# Side-chain requirements of a nanobody against a Kocuria UspA domain

The starting design is a 114-residue nanobody that sits across a helix, a loop and a strand of its target, a UspA domain-containing protein from Kocuria. All structures and binding outcomes described here are computed predictions, not experimental measurements.

Target sequence: MSAPSDQRILVGVDGSEASQEALRLGARLAQALGAPLEAMACAGDPTVLDSDLLIDDEALRAGYRRMLTGTVEAVFGDHVPENLTLTVTNGRPAGRLITESETAQLLVLGRRGRSGLLGSLGSVSNACVAYAHCPVIVVRG

Starting nanobody: QVQLVESGGGLVQAEGSLRLSCLVSGDIFSLDLIGWYRQAPGKQREFVARIIGESSTYYADSVRGRFTISKDNSKKTLYLQMGSLQPEDTAVYYCRLYTRGGYWGQGTQVTVSS

Structure prediction before any mutation:
């Protein structure tokens, strides 16, 4: 296992306001700790894209890329940190983020809003708190 | 593996123009967050220009109005059109792709003589 200052701050991003706040906090922590910052979207999360758009993998991944860059623009504007990395990965968010936490020093996630939507990012944050391999921060939004 | 190769640098007189290119090759995530930095001798690397997403462009104050960033997704190439060049623009210019692995190009030298 690398020294903590060598490992990334990993932020799960799904386009919600809570995930924007998670990215904002993750950026402050990465700066304070001198750590790499990674914003990750998981291309198995149907709540980000309309399910009718799952016709092919490139169209799906392009949608997640647009969501991710839109989040970066909303959070940082013209002050994008030099140490930022954007990643779109495959798989359902909870499982993928738990796996990715094996090589992260912190995992930062937004809390699912209090809407009636069950089984969304709220379920992801609960699973990550229970099973991630690094400390987890959940941001209320 | 991703590689970034800058070209188009050279020696130019003040008030002149240059067009830099950055060819991105390899296993490419996308050109959706990509930009230019520069480093003059003895100075820290500084931001020059950036594209976010399809067409949102951002510029350092020192180059706004003189430089234009653009990209061609089909050619996997980032461009920097530099006009009204001044000696202060003398630097090695680097292309930066914000993907896992933290990719930078090797740089291309721009020298502006008075």
């Amino acid at each position: 296992m690398s020294a903590p200052s060598d490992q990334r701050i990993l932020v799960g991003v799904d386009g919600s306001e809570a995930s924007q706040e998670a990215l904002r906090l993750g950026a402050r922590l990465a700066q304070a700790l001198g750590a790499p910052l990674e914003a990750m979207a998981c291309a198995g999360d149907p709540t980000v894209l309309d399910s009718d758009l799952l016709i092919d993998d490139e169209a799906l991944r392009a949608g997640y890329r647009r969501m991710l860059t839109g989040t970066v623009e909303a959070v940082f504007g013209d002050h994008v940190p030099e140490n930022l990395t954007l990643t779109v990965t495959n798989g359902r968010p909870a499982g993928r983020l738990i796996t990715e936490s094996e090589t992260a020093q912190l995992l930062v996630l937004g809390r699912r809003g209090r809407s009636g939507l069950l089984g969304s990012l709220g379920s992801v944050s609960n699973a990550c708190v229970a099973y991630a391999h690094c400390p987890v921060i959940v941001v209320r939004g | 593996q991703v590689q970034l190769v800058e070209s188009g640098g050279g020696l130019v007189q003040a008030e002149g123009s240059l067009r830099l290119s950055c060819l991105v090759s390899g296993d490419i995530f996308s050109l959706d967050l990509i930009g230019w930095y520069r480093q003059a001798p003895g100075k820290q690397r500084e931001f020059v220009a950036r594209i976010i997403g399809e067409s949102s462009t951002y510029y350092a104050d020192s180059v706004r109005g003189r430089f234009t960033i653009s990209k061609d997704n089909s050619k996997k190439t980032l461009y920097l059109q530099m006009g009204s060049l001044q000696p202060e623009d003398t630097a090695v210019y680097y292309c930066r792709l914000y993907t896992r692995g933290g990719y930078w190009g090797q740089g291309t030298q721009v020298t502006v003589s008075s």

Numbering is sequential along each chain and follows no antibody scheme. In CDR1, Ser30 and Asp32 meet Arg65 on the target helix, while Leu33 rests on target Leu86. In CDR2, Ser56 and Tyr58 hydrogen-bond to target Glu73, and Arg50 lies against target Val80. In CDR3, Tyr98 covers target Val80, Glu82 and Leu84 and pairs its backbone with that of target Leu86. Binder Arg100 forms salt bridges with target Glu38 and Glu100, close to the like charge of target Arg8.

Each candidate mutates the best nanobody so far, called the reference.

## Candidate 1

The combination p.Asp32Glu + p.Ile52Val + p.Tyr58Arg scores far below the starting design. Binder Arg58 forms salt bridges with target Glu73 and Asp78, and Val52 still touches target Thr69, but the longer Glu32 loses the salt bridge to target Arg65. The new charge pairs apparently do not compensate for what is lost.

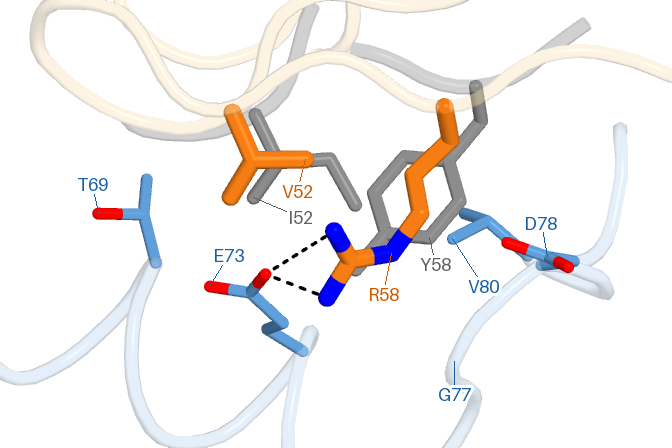
p.Tyr58Arg + p.Ile52Val near target Thr69, Glu73 and Asp78, with old side chains gray, new ones orange and target residues blue. These views use one predicted model apiece and draw its polar contacts as dashes; the text goes by what most predictions agree on, which may be fewer bonds.

## Candidate 2

With p.Ile52Val + p.Gly53Asp + p.Tyr98Ala, predicted affinity is far lower. The nanobody cannot be placed reliably. Alanine lacks the ring that covers target Val80, Glu82 and Leu84, a plausible cause that cannot be separated from the CDR2 mutations.

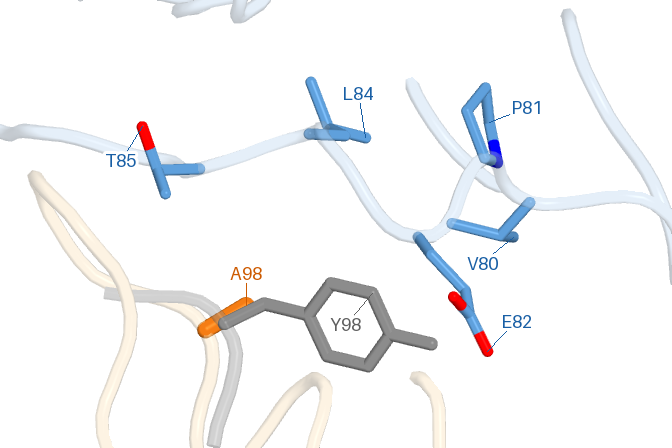
p.Tyr98Ala beside target Val80, Glu82 and Leu84.

## Candidate 3

The candidate p.Arg50Lys + p.Gly53Ser + p.Ser56Thr is a much poorer predicted binder. No dependable pose emerges. Although conservative, the mutations alter the side chains that meet target Val80 and Glu73, suggesting that CDR2 is sensitive to shape as well as charge.

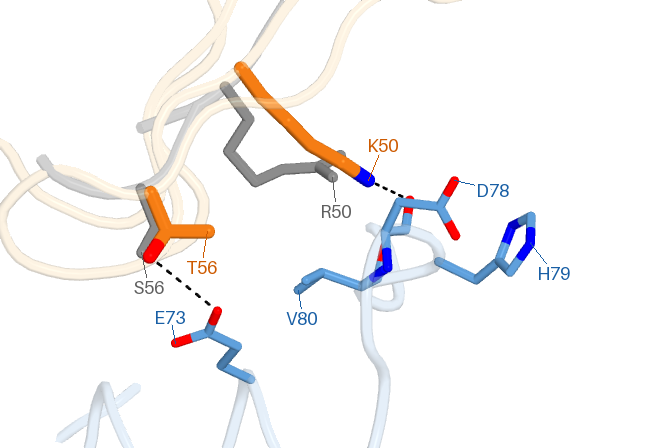
p.Arg50Lys + p.Ser56Thr near target Glu73, Asp78 and Val80.

## Candidate 4

With p.Ile28Val + p.Ser56Lys + p.Tyr58Gln, predicted affinity is higher. Binder Lys56 replaces a hydrogen bond to target Glu73 with a salt bridge. Binder Gln58 leaves that glutamate and hydrogen-bonds to target Asp78 and the Gly77 backbone. This chemistry suits an acidic patch, although position 28, which has no stable contact before or after, may contribute indirectly. All three mutations are carried forward.

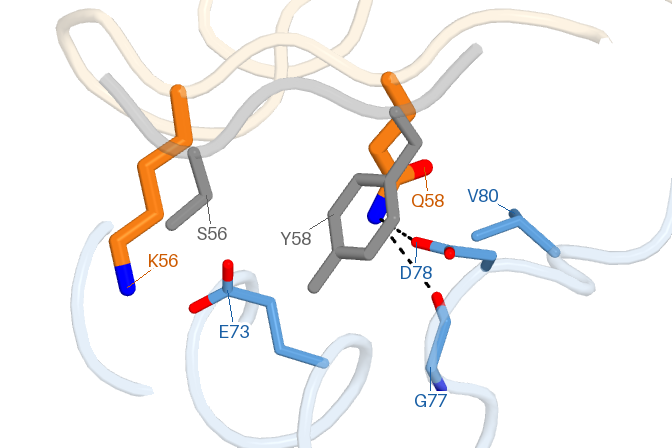
p.Tyr58Gln + p.Ser56Lys beside target Glu73, Gly77 and Asp78.

## Candidate 5

The combination p.Lys56Ser + p.Gln58Tyr + p.Arg100Pro is predicted to bind far more weakly than the new reference. The reversions restore the original hydrogen bonds to target Glu73. Proline gives up the salt bridges to target Glu38 and Glu100 and only grazes target Leu86; its rigid backbone may also constrain CDR3.

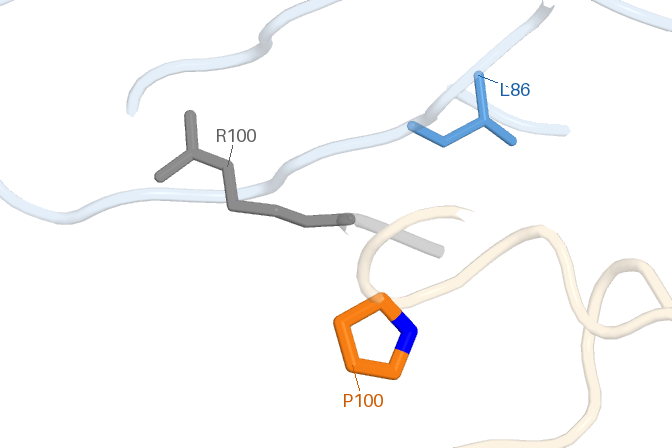
p.Arg100Pro near target Leu86, with the old binder laid onto the new pose.

## Candidate 6

Introducing p.Asp32Ser + p.Lys56Arg + p.Gln58Tyr gives a much poorer predicted binder. Binder Ser32 cannot form the salt bridge to target Arg65, and Arg56, though still positive, hardly meets target Glu73. Binder Tyr58 lies against target Gly77 and Asp78 without glutamine's hydrogen bonds. These combined polar losses probably explain the decline.

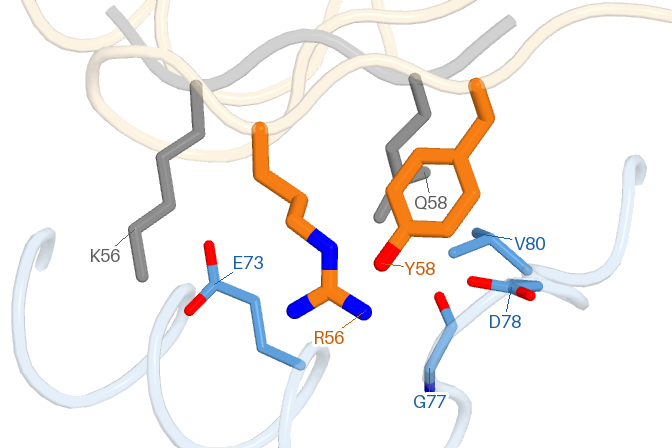
p.Gln58Tyr + p.Lys56Arg beside target Glu73, Gly77 and Asp78.

## Candidate 7

The candidate p.Phe29Pro + p.Lys56Ser + p.Gln58Tyr scores about level with the reference. Binder Pro29 rests on target Arg65, which phenylalanine only brushes, and the reverted residues again hydrogen-bond to target Glu73. Candidate 5 shares these reversions, which suggests that its Pro100 is harmful, although Pro29 may be compensating here. The reference is retained.

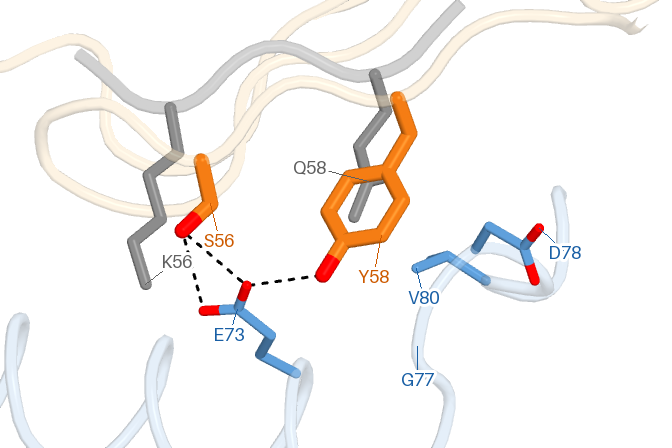
p.Gln58Tyr + p.Lys56Ser near target Glu73, Gly77 and Asp78.

## Candidate 8

The combination p.Leu33Tyr + p.Gly53Asp + p.Arg100Tyr is predicted to bind more tightly. The pose shifts. Binder Tyr100 gives up arginine's salt bridges and its charge repulsion with target Arg8; it now lies against and hydrogen-bonds to target Arg65, and pairs its backbone with target Leu86. Binder position 33 moves from target Leu86 to Thr69 and Val72, while Asp53 makes no lasting contact.

Elsewhere, binder Phe29 reaches target Glu58 and Lys56 gains a salt bridge to target Asp78, while Asp32 loses its bridge to target Arg65. The gain may reflect this whole rearrangement, and all three mutations enter the reference.

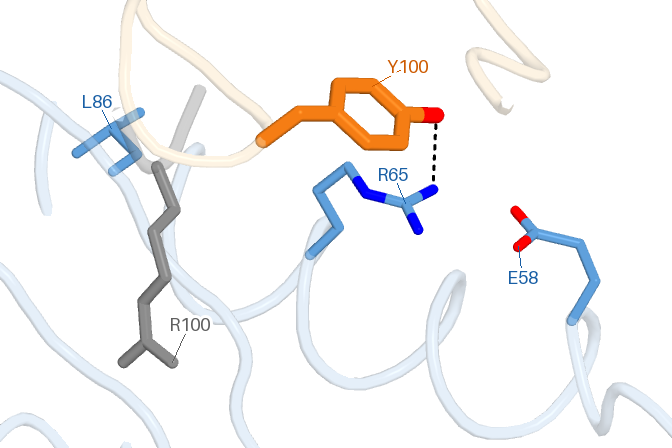
p.Arg100Tyr near target Glu58, Arg65 and Leu86, with the old binder laid onto the new pose.

## Candidate 9

Predicted affinity for p.Ser30Asn + p.Tyr33Ile + p.Tyr100Ser is far lower. The binding mode becomes uncertain. Both newly acquired rings are removed, so lost packing against target Arg65, Thr69 and Val72 is a likely contributor.

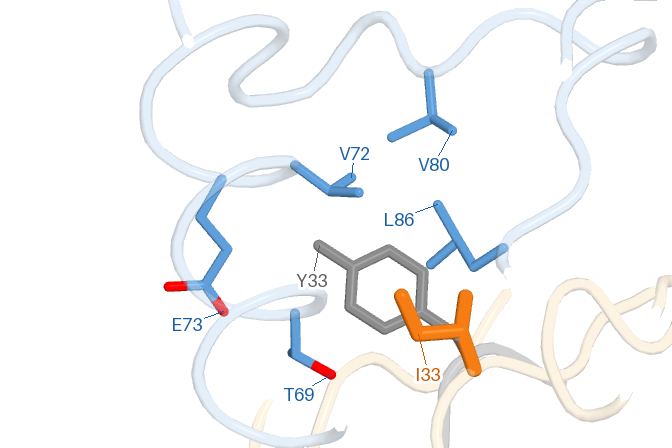
p.Tyr33Ile beside target Thr69, Val72 and Leu86.

## Candidate 10

The candidate p.Arg96Ser + p.Tyr98Ile + p.Thr99Leu scores far below the reference. Binder Ser96 loses arginine's hydrogen bonds to the backbone of target Glu82 and Leu84. Binder Ile98 keeps the backbone pairing with target Leu86 but leaves target Val80 and Leu84, while Leu99 retains threonine's partners. Backbone pairing alone therefore seems insufficient.

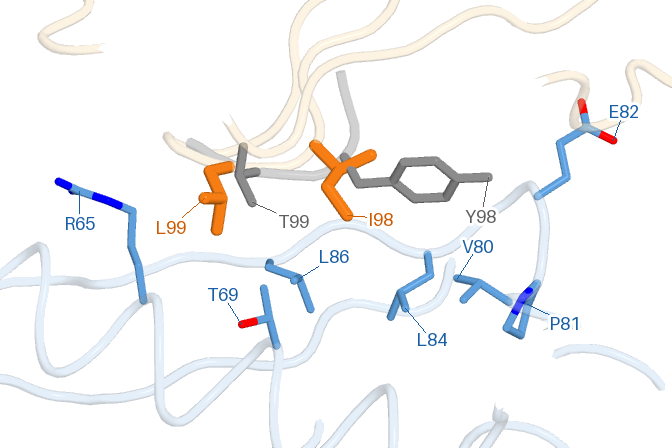
p.Tyr98Ile + p.Thr99Leu near target Arg65, Val80, Leu84 and Leu86.

## Candidate 11

Introducing p.Gln58Tyr + p.Tyr100Arg yields a much poorer predicted binder. Binder Tyr58 hydrogen-bonds to target Glu73 in place of Asp78. Binder Arg100 loses tyrosine's hold on target Arg65, and neither it nor Gly101 pairs with the backbone of target Leu86. This loosening of CDR3 may outweigh the restored salt bridge from binder Asp32 to target Arg65.

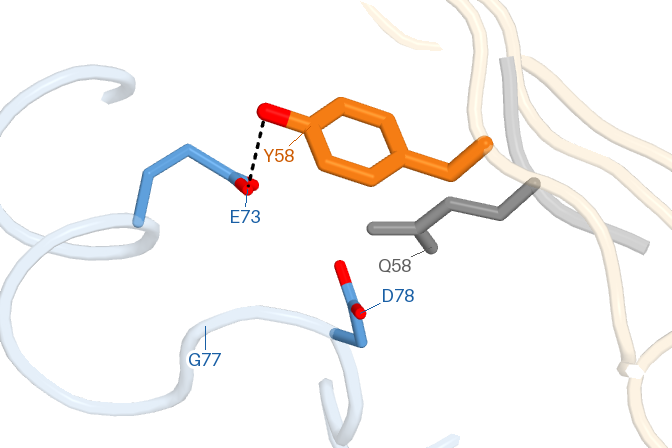
p.Gln58Tyr beside target Glu73, Gly77 and Asp78.

## Candidate 12

With p.Arg50His + p.Thr99Leu, the nanobody is predicted to bind far more weakly. Binder His50 stays on target Val80 and hydrogen-bonds to the target Asp78 backbone. Position 99 trades target Arg65 for Thr69, and binder Tyr98 loses target Leu84. These modest changes do not readily explain so large a drop.

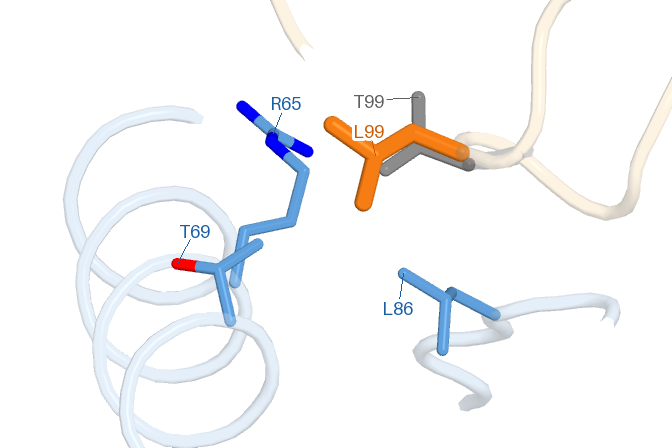
p.Thr99Leu near target Arg65, Thr69 and Leu86.

## Candidate 13

The pair p.Tyr33Arg + p.Lys56Leu scores far below the reference. No trustworthy placement is found. Leucine cannot replace lysine's salt bridges to target Glu73 and Asp78, and arginine would bring a charge to where tyrosine meets target Thr69 and Val72. Either could be responsible.

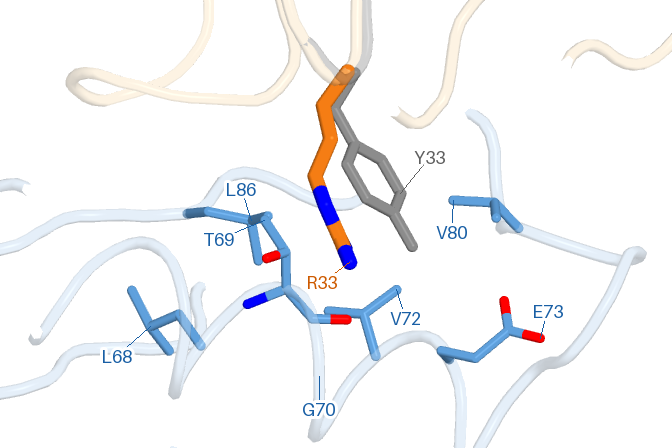
p.Tyr33Arg near target Thr69, Val72 and Leu86, with the variant laid onto the earlier design's pose.

## Candidate 14

For p.Tyr33Asp + p.Gln58Tyr, predicted affinity is much lower. The complex is again poorly defined. Because binder Tyr58 is tolerated in candidate 7, suspicion falls on Asp33, whose short, charged side chain is ill suited to the largely nonpolar surface around target Val72.

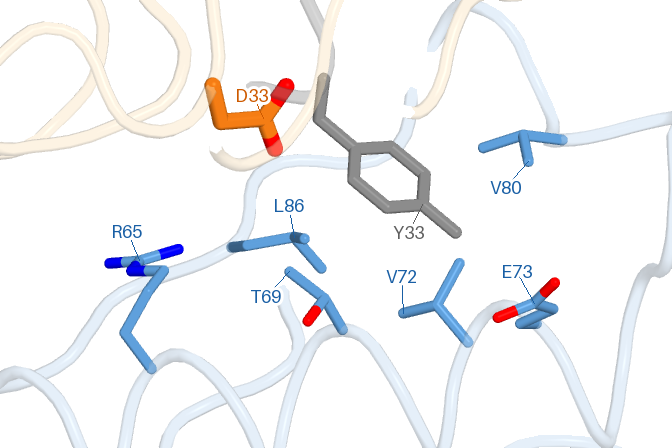
p.Tyr33Asp beside target Thr69, Val72 and Leu86.

## Candidate 15

The combination p.Phe29Tyr + p.Tyr98Arg + p.Tyr100Leu is a far poorer predicted binder. It adopts no convincing pose. Replacing both CDR3 tyrosines removes the rings that meet target Val80, Leu84 and Arg65, which probably matters more than the hydroxyl added at binder position 29.

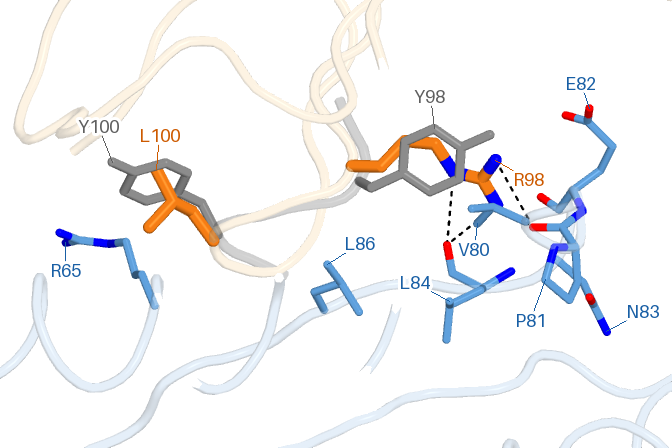
p.Tyr98Arg + p.Tyr100Leu near target Arg65, Val80, Leu84 and Leu86.

## Candidate 16

The pair p.Phe29His + p.Tyr33Met scores above the reference. Binder His29 keeps phenylalanine's contact with target Glu58, while Met33 stays on target Thr69 and exchanges target Val72 for Leu86. Binder Tyr98 also gains target Leu86, Ile52 meets target Glu73, and Gln58 regains the target Gly77 backbone, although Lys56 loses target Asp78. Flexible, nonpolar methionine may let its neighbours settle, but its effect is not isolated. Both mutations are carried forward.

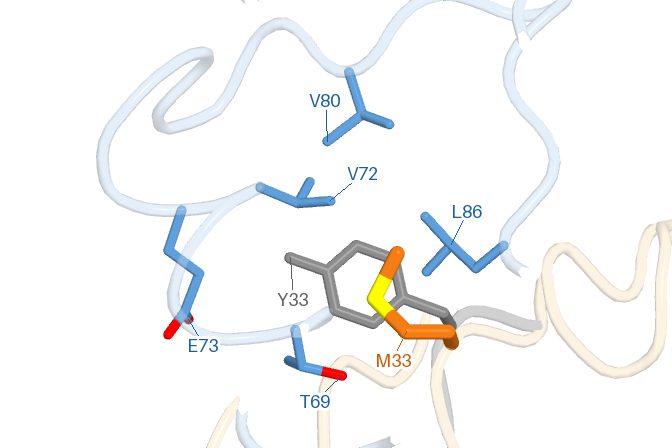
p.Tyr33Met beside target Thr69, Val72 and Leu86.

## Candidate 17

With p.His29Pro + p.Gln58Tyr, predicted affinity is essentially unchanged. Binder Pro29 still touches target Glu58, and Tyr58 hydrogen-bonds to target Glu73 instead of Gly77 and Asp78. Binder Asp32 recovers its salt bridge to target Arg65, while Met33 and Tyr98 lose packing on the target strand. Gains and losses appear to cancel, and neither mutation is kept.

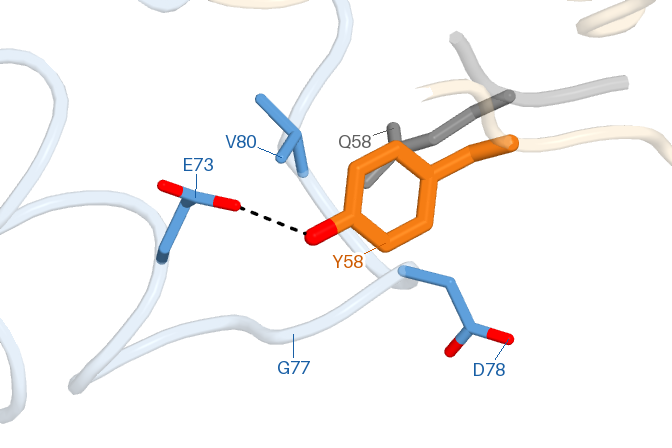
p.Gln58Tyr near target Glu73, Gly77 and Asp78.

## Candidate 18

The candidate p.Arg50Ser + p.Tyr98Asp + p.Thr99Ser is predicted to bind much more weakly. Its position on the target is unresolved. Every mutation shortens a side chain that rests on target Val80, Leu84 or Leu86, and aspartate would probably be unfavorable against this hydrophobic patch.

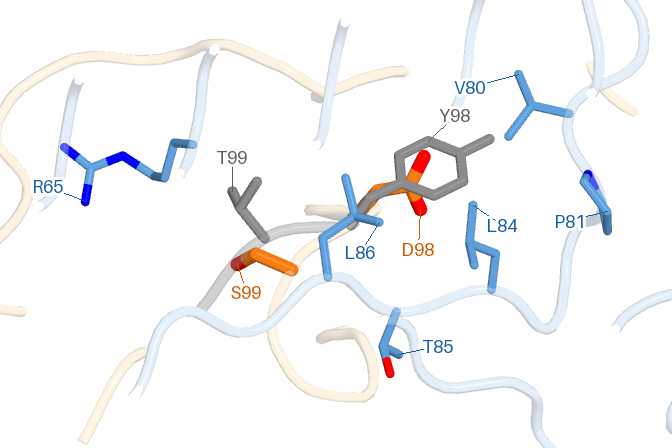
p.Tyr98Asp + p.Thr99Ser near target Val80, Leu84 and Leu86, with the variant laid onto the earlier design's pose.

## The resulting design and the target's preferences

The best design is candidate 16, which scores far above the start and has a confidently predicted interface. It carries p.Ile28Val + p.Phe29His + p.Leu33Met + p.Gly53Asp + p.Ser56Lys + p.Tyr58Gln + p.Arg100Tyr.

Final nanobody: QVQLVESGGGLVQAEGSLRLSCLVSGDVHSLDMIGWYRQAPGKQREFVARIIDESKTQYADSVRGRFTISKDNSKKTLYLQMGSLQPEDTAVYYCRLYTYGGYWGQGTQVTVSS

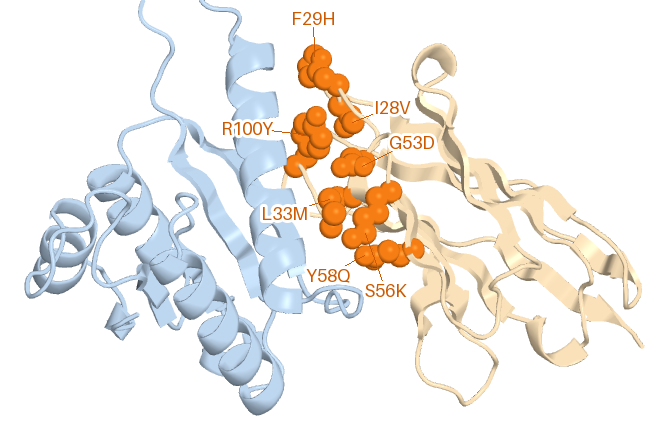
The final complex, with the target pale blue, the binder pale orange and side chains that differ from the start as orange spheres.

Because every candidate combines mutations, preferences at single positions remain inferences. The predictions favor a CDR3 that pairs with the target backbone at Leu86 through binder Tyr98, Tyr100 and Gly101. Tyrosine suits position 98, over target Val80, Leu84 and Leu86, and position 100, against target Arg65. Binder Arg96 supplies hydrogen bonds to the target backbone, and framework Tyr37, Arg45 and Trp104 surround target Glu82.

In the other binder loops, the predictions favor a sizeable uncharged residue such as methionine or tyrosine at 33, arginine at 50, and polar partners for target Glu73 and Asp78 at 56 and 58. Lysine and glutamine fill those last roles, though serine and tyrosine can serve in some settings. Position 29 accepts varied side chains.

The changes to avoid, each seen only in much poorer predicted binders, are a charge at binder position 33, leucine at 99, and replacement of binder Asp32, Arg50, Tyr98 or, once present, Tyr100.